# Substitutions in a nanobody against a glutathione S-transferase domain protein

The target is a glutathione S-transferase C-terminal domain-containing protein from Sphingosinicellaceae.

Target sequence: MNTRRQYPGFALAADARADVRRVEALWEEGLARFGGPWLAGPDWGAADIMFTPVASRFTTYDVALSPAAEGLRQRLMAHPFMAEWCAAAETEGHVLARYER

Starting nanobody, numbered sequentially along the chain: DVQLVESGGGLVNPGGSLRLSCAASGRTYSILLSGWFRQAPGKEREFVVAILSSGTTYDAVSLEGRFTISRDNAKNTVYLQINSLRPEDTAVYYCASLAVDLDDDDRILSYTLYWGQGTLVTVSS

Structure prediction before any mutation:
């Protein structure tokens, strides 16, 4: 079996590097706008859950991030997964509505 | 609001393939990230694959590339192609989409996560 088929290319493509910068900017803006430690503020919620897979990829490929984004990556990777998100997401929907002006 | 409607689940033999669809309607222009999750009986819901609005995909490494996400922007539909199906892939598969609303200065106003109702995939011999 050709081992290349089992090992996708190691380097991030140019499009993937651009997406890293876009995600980094979104994380920085959310953290700055809502005060952290999570993307929508003090409570972990929907945005944090959907970006957890992205944070996992950044961890796997050792992606260099700004200090704020690196902090979020670490917090996302440390947070309990999925089942708690389903319960928190229902609560987070109400929290996000509270912060809409 | 965004509504997500999943389809394509069913009973398949091991080694087979299946394509799931997730049709989005409503304020779909605000969707930044869409993805598929699954939940097997008695287990936690787990991430399968996601796609950014730019087209970049993120997949769970443990799934060995057997799960491929794609998008048809004209139909506002996200697909999950599942290949080389195994009994452990038996689960309810959920589509999810994160909407991000921005103000006129491109500052984040809100995040909203939408879920489909789930579609069951059963792999049996």

All structures here are predictions, and the binding outcomes are computed from them rather than measured.

## Tyr111→Trp

Problem: Does Tyr111→Trp, in the binder's CDR3 loop, leave predicted binding unchanged?

Solution: No, predicted binding rises sharply. Tyrosine lies against target Phe34, Leu39, Ala40 and Ala47. In a shifted pose, tryptophan keeps target Leu39 and Ala47, adds Leu26 and Gly30, and hydrogen bonds to Glu29, the Leu26 backbone and, through its own backbone, Arg33. The larger ring probably fills this mostly nonpolar site better. Binder Leu32 also moves onto target Arg22 and Val23. This mutant becomes the parent, the design on which further substitutions are made.

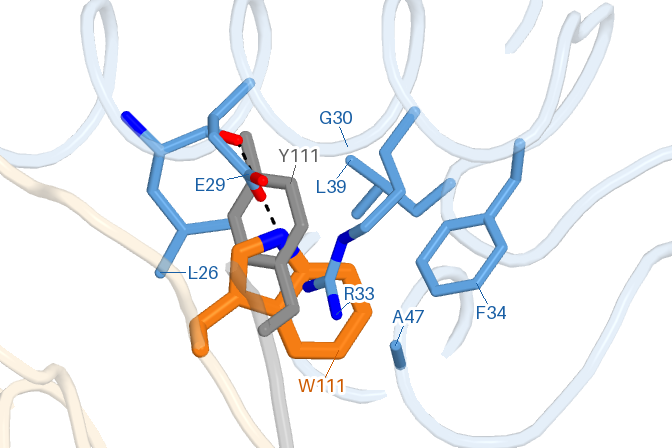
Tyr111→Trp near target Leu26, Glu29 and Leu39, with the old binder overlaid on the new pose, the old side chain gray, the new one orange and target residues blue. These views use one predicted model apiece and draw its polar contacts as dashes; a bond that most other predictions lack is treated as absent in the text.

## Ile108→Val

Problem: Would a mutant with Ile108→Val in CDR3 be expected to lose grip on the target?

Solution: No, its predicted grip stays about the same. Isoleucine touches target Arg22, Ala25 and Leu26, while the shorter valine trades Arg22 for Glu29 along the same helix. Either branched side chain seems adequate. The parent is kept.

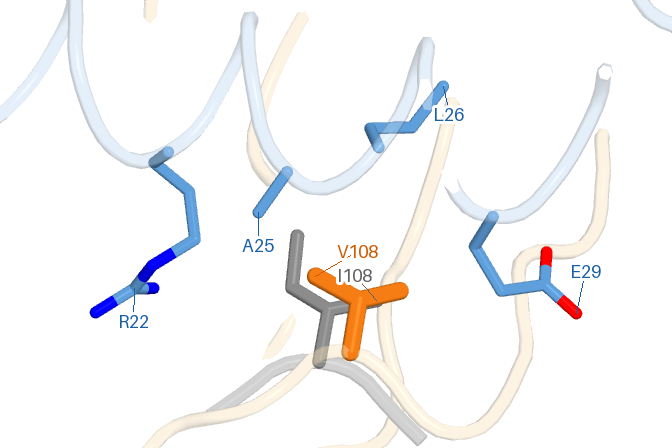
Ile108→Val beside target Arg22, Ala25, Leu26 and Glu29.

## Ser30→Asp/Tyr58→Phe/Ser110→Gly/Trp111→Phe

Problem: Is this mutant, altered in all three CDRs, predicted to be a poorer binder than the parent?

Solution: Yes, it is modelled as poorer. Binder Phe111 still meets target Leu26, Leu39 and Ala47 but lacks tryptophan's hydrogen bonds and its contact with Gly30. Binder Phe58 gives up target Pro53 and Trp85, while binder Asp30 and Gly110 make little or no contact. The pose shifts. The smaller ring at 111 may be responsible, but the substitutions cannot be separated, and none is kept.

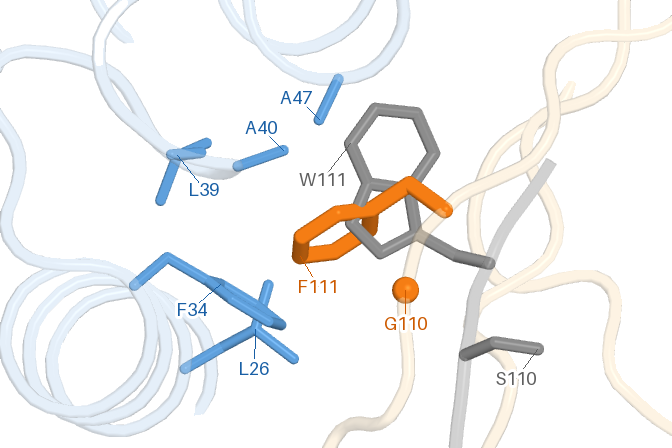
Trp111→Phe/Ser110→Gly near target Leu26, Phe34 and Leu39, with the old binder overlaid on the new pose.

## Ser53→Ile/Tyr58→Trp/Ala96→His/Leu102→Ile

Problem: Is the nanobody predicted to bind better with these CDR2 and CDR3 substitutions?

Solution: No, predicted binding is far worse. Binder Tyr58 spans target Pro53, Val54, Arg57 and Trp85; tryptophan keeps only Pro53 of these and hydrogen bonds to the Met50 backbone. Binder His96 also lies against target Met50, so added bulk there may force the accompanying change of pose. Binder positions 32 and 102 lose target Arg22, which the new Ile53 only grazes. The parent stays.

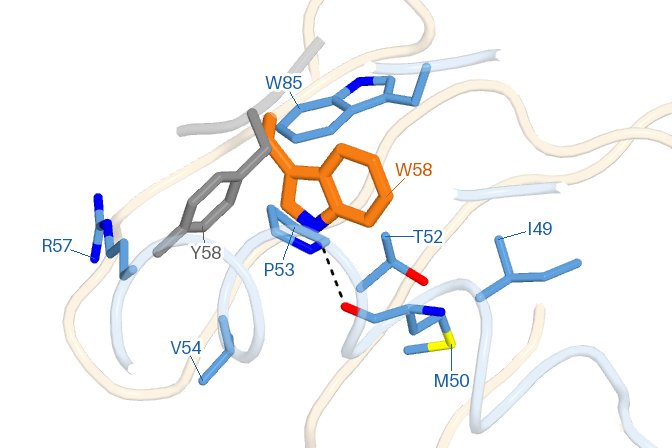
Tyr58→Trp among target Met50, Pro53, Val54, Arg57 and Trp85.

## Thr56→Ser/Tyr58→Phe/Leu98→Ile/Ile108→Val

Problem: Do these conservative CDR2 and CDR3 substitutions leave predicted binding unchanged?

Solution: No, predicted binding goes up. Binder Ile98 keeps leucine's contacts with target Met50 and Phe51 and adds Ala47, perhaps because its branching suits that nonpolar surface. Binder Phe58 holds target Pro53, Val54 and Arg57 without a hydroxyl, and binder Ser56 makes no lasting contact. Ile108→Val is neutral alone, and no single substitution can take the credit. This mutant becomes the parent.

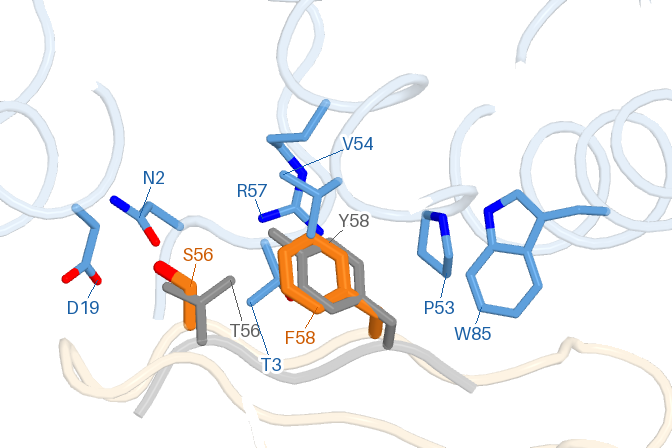
Tyr58→Phe/Thr56→Ser near target Asp19, Pro53, Val54 and Arg57.

## Ser30→Tyr/Leu33→Phe/Ser34→Leu/Ser110→Asn

Problem: With these larger side chains in CDR1 and CDR3, would the modelled nanobody lose grip?

Solution: Yes, its predicted grip loosens. Binder Tyr30 and Leu34 reach target Tyr7 and Phe10 respectively, while binder Phe33 and Asn110 keep their predecessors' partners. But the pose shifts, and binder Leu32 leaves target Arg22 and Val23. A bulkier CDR1 may gain new contacts at the expense of better ones. The parent is retained.

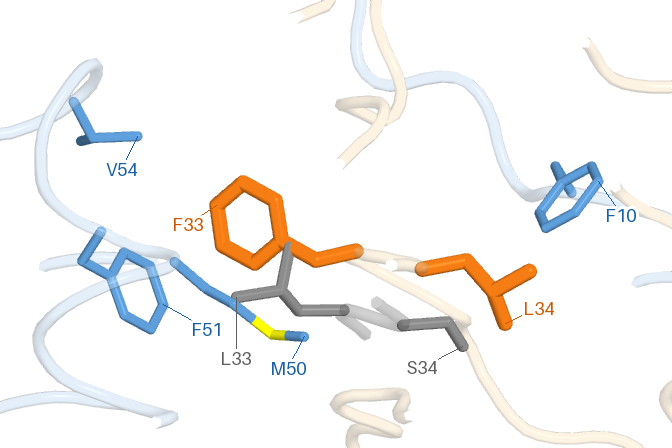
Leu33→Phe/Ser34→Leu beside target Phe10, Met50, Phe51 and Val54.

## Ser53→Pro

Problem: Is the CDR2 mutant Ser53→Pro expected to bind more poorly than the parent?

Solution: Yes, it is a poorer binder in the prediction. Serine lightly touches target Asp19, whereas proline settles against Phe10 and Leu12 in an altered pose. Neighbouring binder Leu52 loses target Asp19. Proline restricts the backbone and cannot donate a hydrogen bond, which may spoil the loop's fit beside that aspartate. Serine stays.

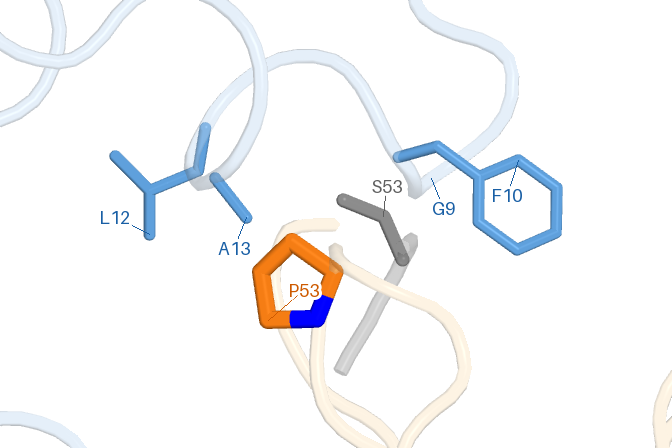
Ser53→Pro near target Phe10 and Leu12, with the old binder overlaid on the new pose.

## Leu109→Ile

Problem: Does the modelled nanobody bind better with Leu109→Ile in CDR3?

Solution: No, predicted binding is about the same. Both isomers merely brush target Glu29, so moving a methyl group probably has little to act on. The parent is unchanged.

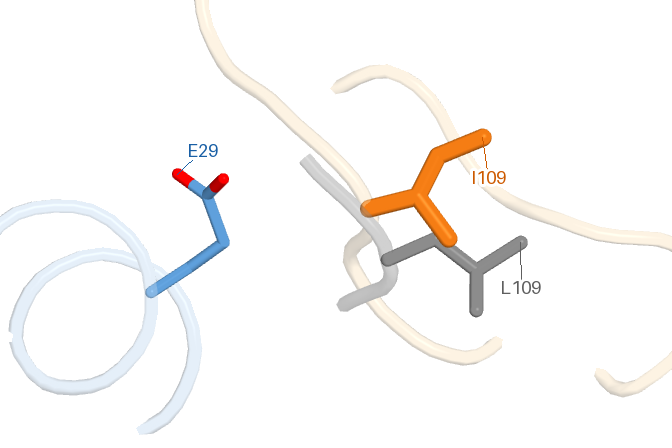
Leu109→Ile beside target Glu29.

## Trp111→Tyr

Problem: Does Trp111→Tyr, which restores the starting residue, leave predicted binding unchanged?

Solution: No, predicted binding falls steeply. Tyrosine keeps target Leu26 and Gly30, gains Phe34 and hydrogen bonds to the Leu39 backbone, but loses Ala47 and the bonds to Glu29 and Arg33 as the pose moves. An aromatic ring with a hydrogen bond donor is apparently not enough without tryptophan's size and shape. The parent keeps Trp111.

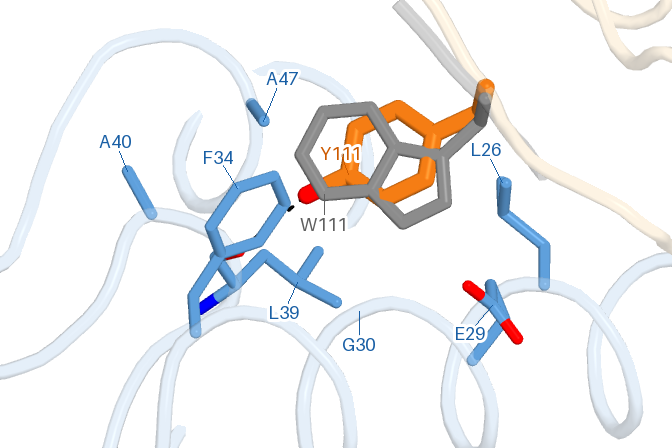
Trp111→Tyr among target Leu26, Glu29, Phe34, Leu39 and Ala47.

## Leu33→Phe/Leu102→Tyr/Ser110→Asp/Trp111→Tyr

Problem: Would this CDR1 and CDR3 mutant be expected to lose grip?

Solution: Yes, its predicted grip loosens greatly. No reliable pose emerges, so there are no new contacts to interpret. In the parent, Leu33 rests on target Met50 and Phe51, while binder Leu102 and Ser110 are peripheral. Trp111→Tyr is very costly alone and could account for the loss. The mutant is dropped.

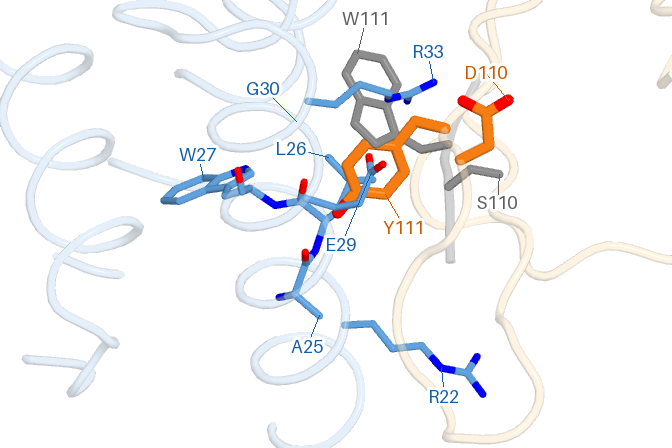
Trp111→Tyr/Ser110→Asp overlaid on the parent's pose, near target Leu26, Glu29 and Arg33.

## Ser56→Lys

Problem: Is the CDR2 mutant Ser56→Lys predicted to be a poorer binder than the parent?

Solution: No, the two are computed to be roughly equivalent. Serine has no stable partner, whereas lysine reaches target Arg57. Contact along the long side chain may offset the repulsion between their positive charges. The parent keeps serine.

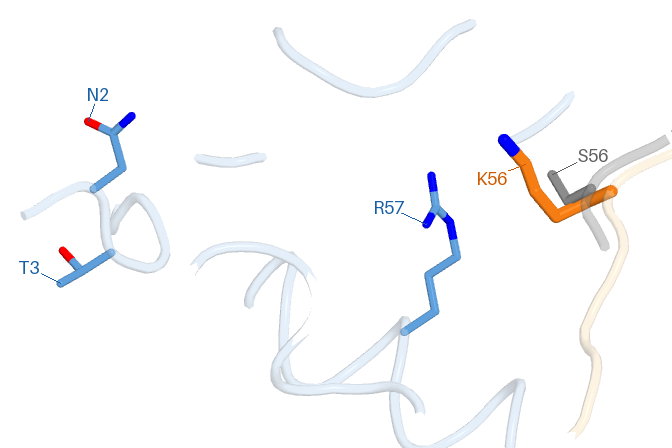
Ser56→Lys near target Asn2, Thr3 and Arg57.

## Ala50→Gly

Problem: Is the nanobody predicted to bind better with Ala50→Gly at the start of CDR2?

Solution: Yes, predicted binding improves. Neither residue steadily touches the target, so direct contacts do not explain the gain. Removing the methyl group might let neighbouring binder residues settle more comfortably, but that is conjecture. This mutant becomes the parent.

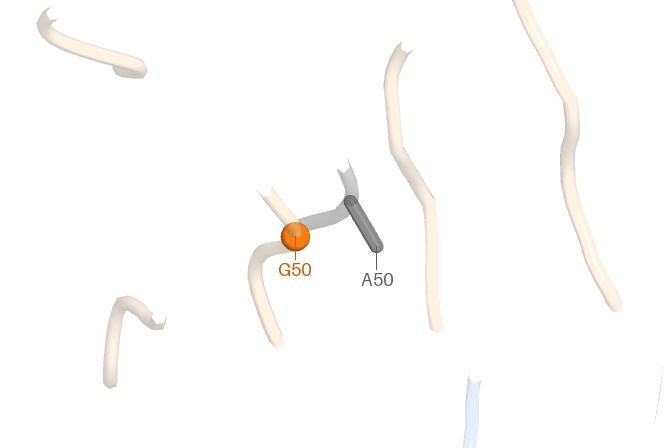
Ala50→Gly, with no target residue close enough to be drawn.

## Leu33→Asp/Ser54→Leu/Phe58→Val/Val100→Tyr

Problem: Do these substitutions across the three CDRs leave predicted binding unchanged?

Solution: No, predicted binding drops sharply, and the mutant cannot be placed with confidence. The parent's contacts suggest reasons. Aspartate puts a charge where binder Leu33 meets nonpolar target Met50 and Phe51, and leucine removes the hydroxyl that binder Ser54 offers target Asp19. Binder position 58 loses its ring, while position 100 gains bulk beside target Leu26. The parent stands.

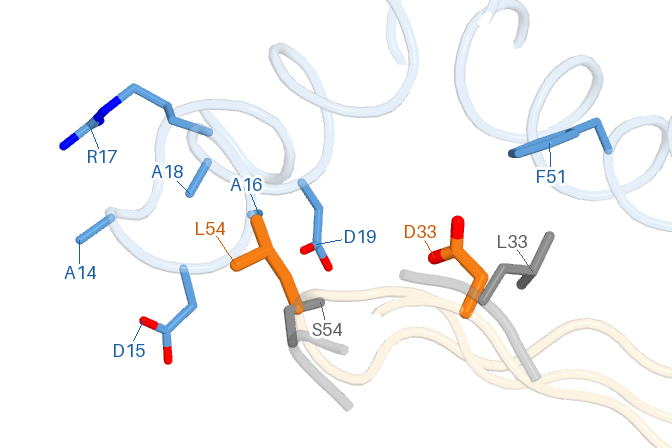
Ser54→Leu/Leu33→Asp overlaid on the parent's pose, near target Asp15, Asp19 and Phe51.

## Leu32→Gln/Leu33→Ile/Val100→Thr/Ser110→Thr

Problem: Would these CDR1 and CDR3 substitutions loosen the predicted grip?

Solution: Yes, the predicted grip is much weaker. Binder Leu32 sits against target Arg22 and Val23, but the polar glutamine only skims Arg22 and Leu26. Binder Ile33 and Thr100 preserve the earlier contacts. Binder Thr110 gains a hydrogen bond to target Arg33, while binder Ser53 loses one to target Asp19. Lost packing at 32 is a plausible contributor, though it is not isolated here. Nothing is carried forward.

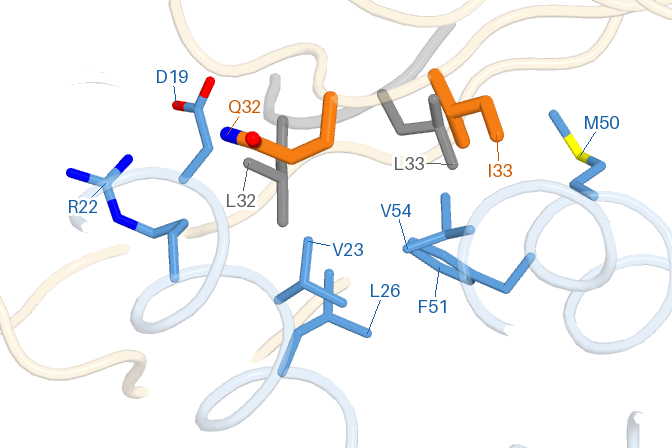
Leu32→Gln/Leu33→Ile near target Arg22, Val23, Met50 and Phe51.

## Leu32→Met

Problem: Is the CDR1 mutant Leu32→Met expected to be a poorer binder than the parent?

Solution: Yes, it is predicted to be poorer. Both side chains touch target Arg22 and Val23, so the partners alone do not explain it. Branched leucine may fit more snugly than flexible methionine. Leucine stays.

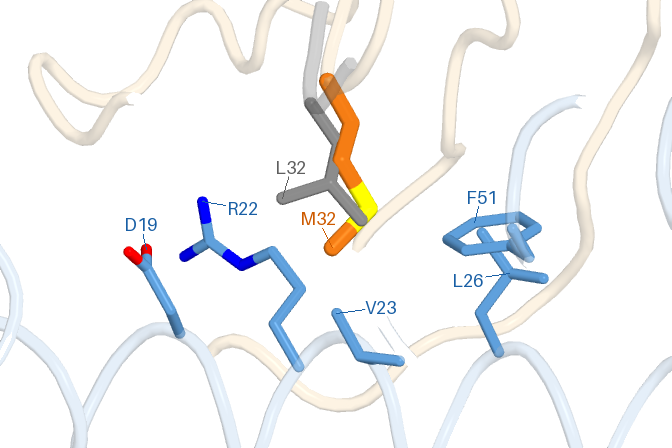
Leu32→Met beside target Arg22, Val23 and Leu26.

## Trp111→Leu

Problem: Does the modelled nanobody bind better with Trp111→Leu in CDR3?

Solution: No, predicted binding is far worse, with no dependable pose. In the current parent, tryptophan spans target Leu26, Phe34, Leu39, Ala40 and Ala47. Leucine is also hydrophobic but is probably too small to bridge them. The parent is kept.

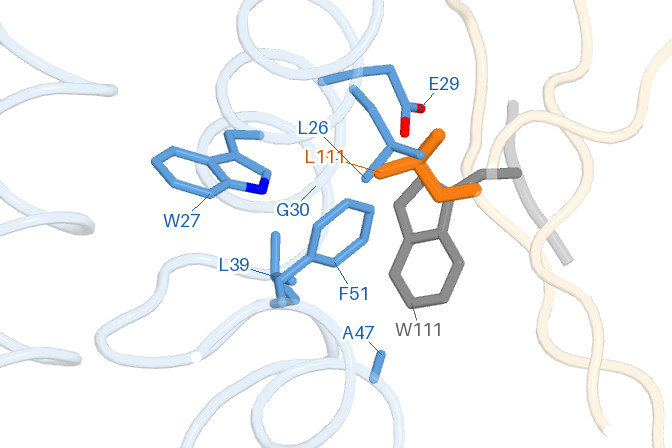
Trp111→Leu overlaid on the parent's pose, near target Leu26, Leu39 and Ala47.

## Leu33→Met/Phe58→Leu/Val108→Glu/Leu109→Val

Problem: Does this combination, spread over all three CDRs, leave predicted binding unchanged?

Solution: No, predicted binding falls a long way. Binder Glu108 forms a salt bridge with target Arg22 but abandons valine's contacts with Ala25, Leu26 and Glu29. Binder Leu58 loses target Val54 and Arg57, while binder Met33 and Val109 keep the same partners. The pose shifts, and binder Leu32 leaves target Arg22 and Val23. The salt bridge apparently cannot repay the lost packing, and the parent remains.

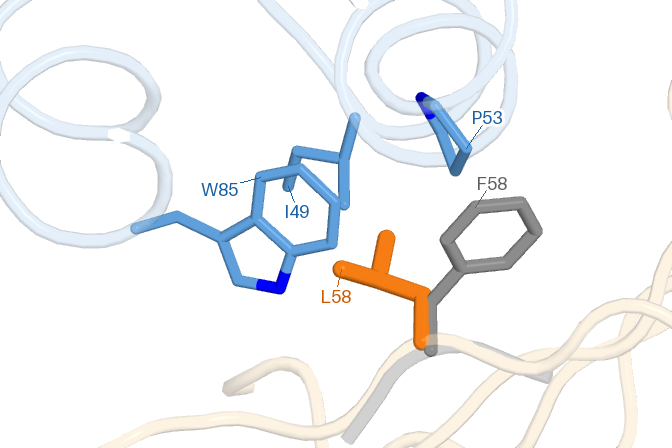
Phe58→Leu near target Ile49, Pro53 and Trp85, with the old binder overlaid on the new pose.

## Ala50→Gly/Thr56→Ser/Tyr58→Phe/Leu98→Ile/Ile108→Val/Tyr111→Trp

These accumulated substitutions give the best design overall. It is predicted to bind far better than the starting nanobody, and its interface is modelled with confidence.

Final sequence: DVQLVESGGGLVNPGGSLRLSCAASGRTYSILLSGWFRQAPGKEREFVVGILSSGSTFDAVSLEGRFTISRDNAKNTVYLQINSLRPEDTAVYYCASIAVDLDDDDRVLSWTLYWGQGTLVTVSS

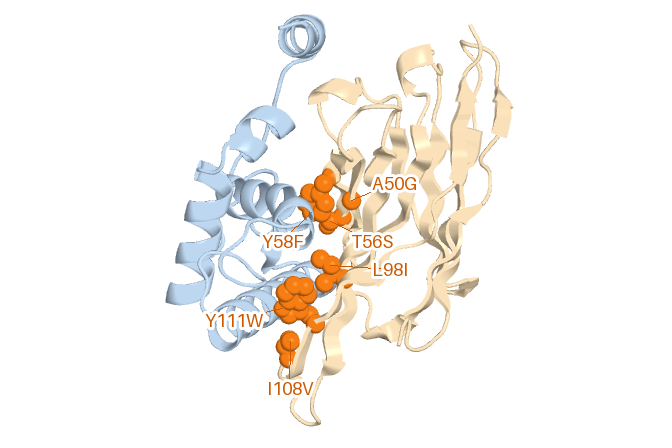
The final complex, with the target pale blue, the binder pale orange and side chains that differ from the start as orange spheres.

## What the predictions favor for this target

Above all, the predictions favor tryptophan at binder position 111, against target Leu26, Phe34, Leu39, Ala40 and Ala47. Tyrosine and leucine each fare far worse. Tryptophan's hydrogen bonds vary between models, so its broad ring is the likelier asset.

The nonpolar patch around target Met50 is covered by binder Leu33, Ala96 and Ile98, together with framework Phe37 and Phe47. Next to it, the favored designs place phenylalanine or tyrosine at binder position 58, over target Pro53, Val54 and Arg57, although that position is varied only in combinations.

Along the target helix running from Asp15 past Glu29, the favored chemistry changes from polar to aliphatic. Binder Ser53 and Ser54 hydrogen bond to target Asp19, binder Leu32 covers target Arg22 and Val23, and valine or isoleucine at binder position 108 lies on target Ala25 and Leu26. Away from direct contact, glycine is preferred to alanine at binder position 50, while peripheral positions 56 and 109 tolerate lysine and isoleucine respectively.

The predictions argue against a smaller residue at binder position 111, proline at 53 and methionine at 32. Less certainly, they disfavor a bulkier CDR1 and polar or charged replacements for its leucines. A new hydrogen bond or salt bridge does not rescue these mutants when established packing is lost along with it.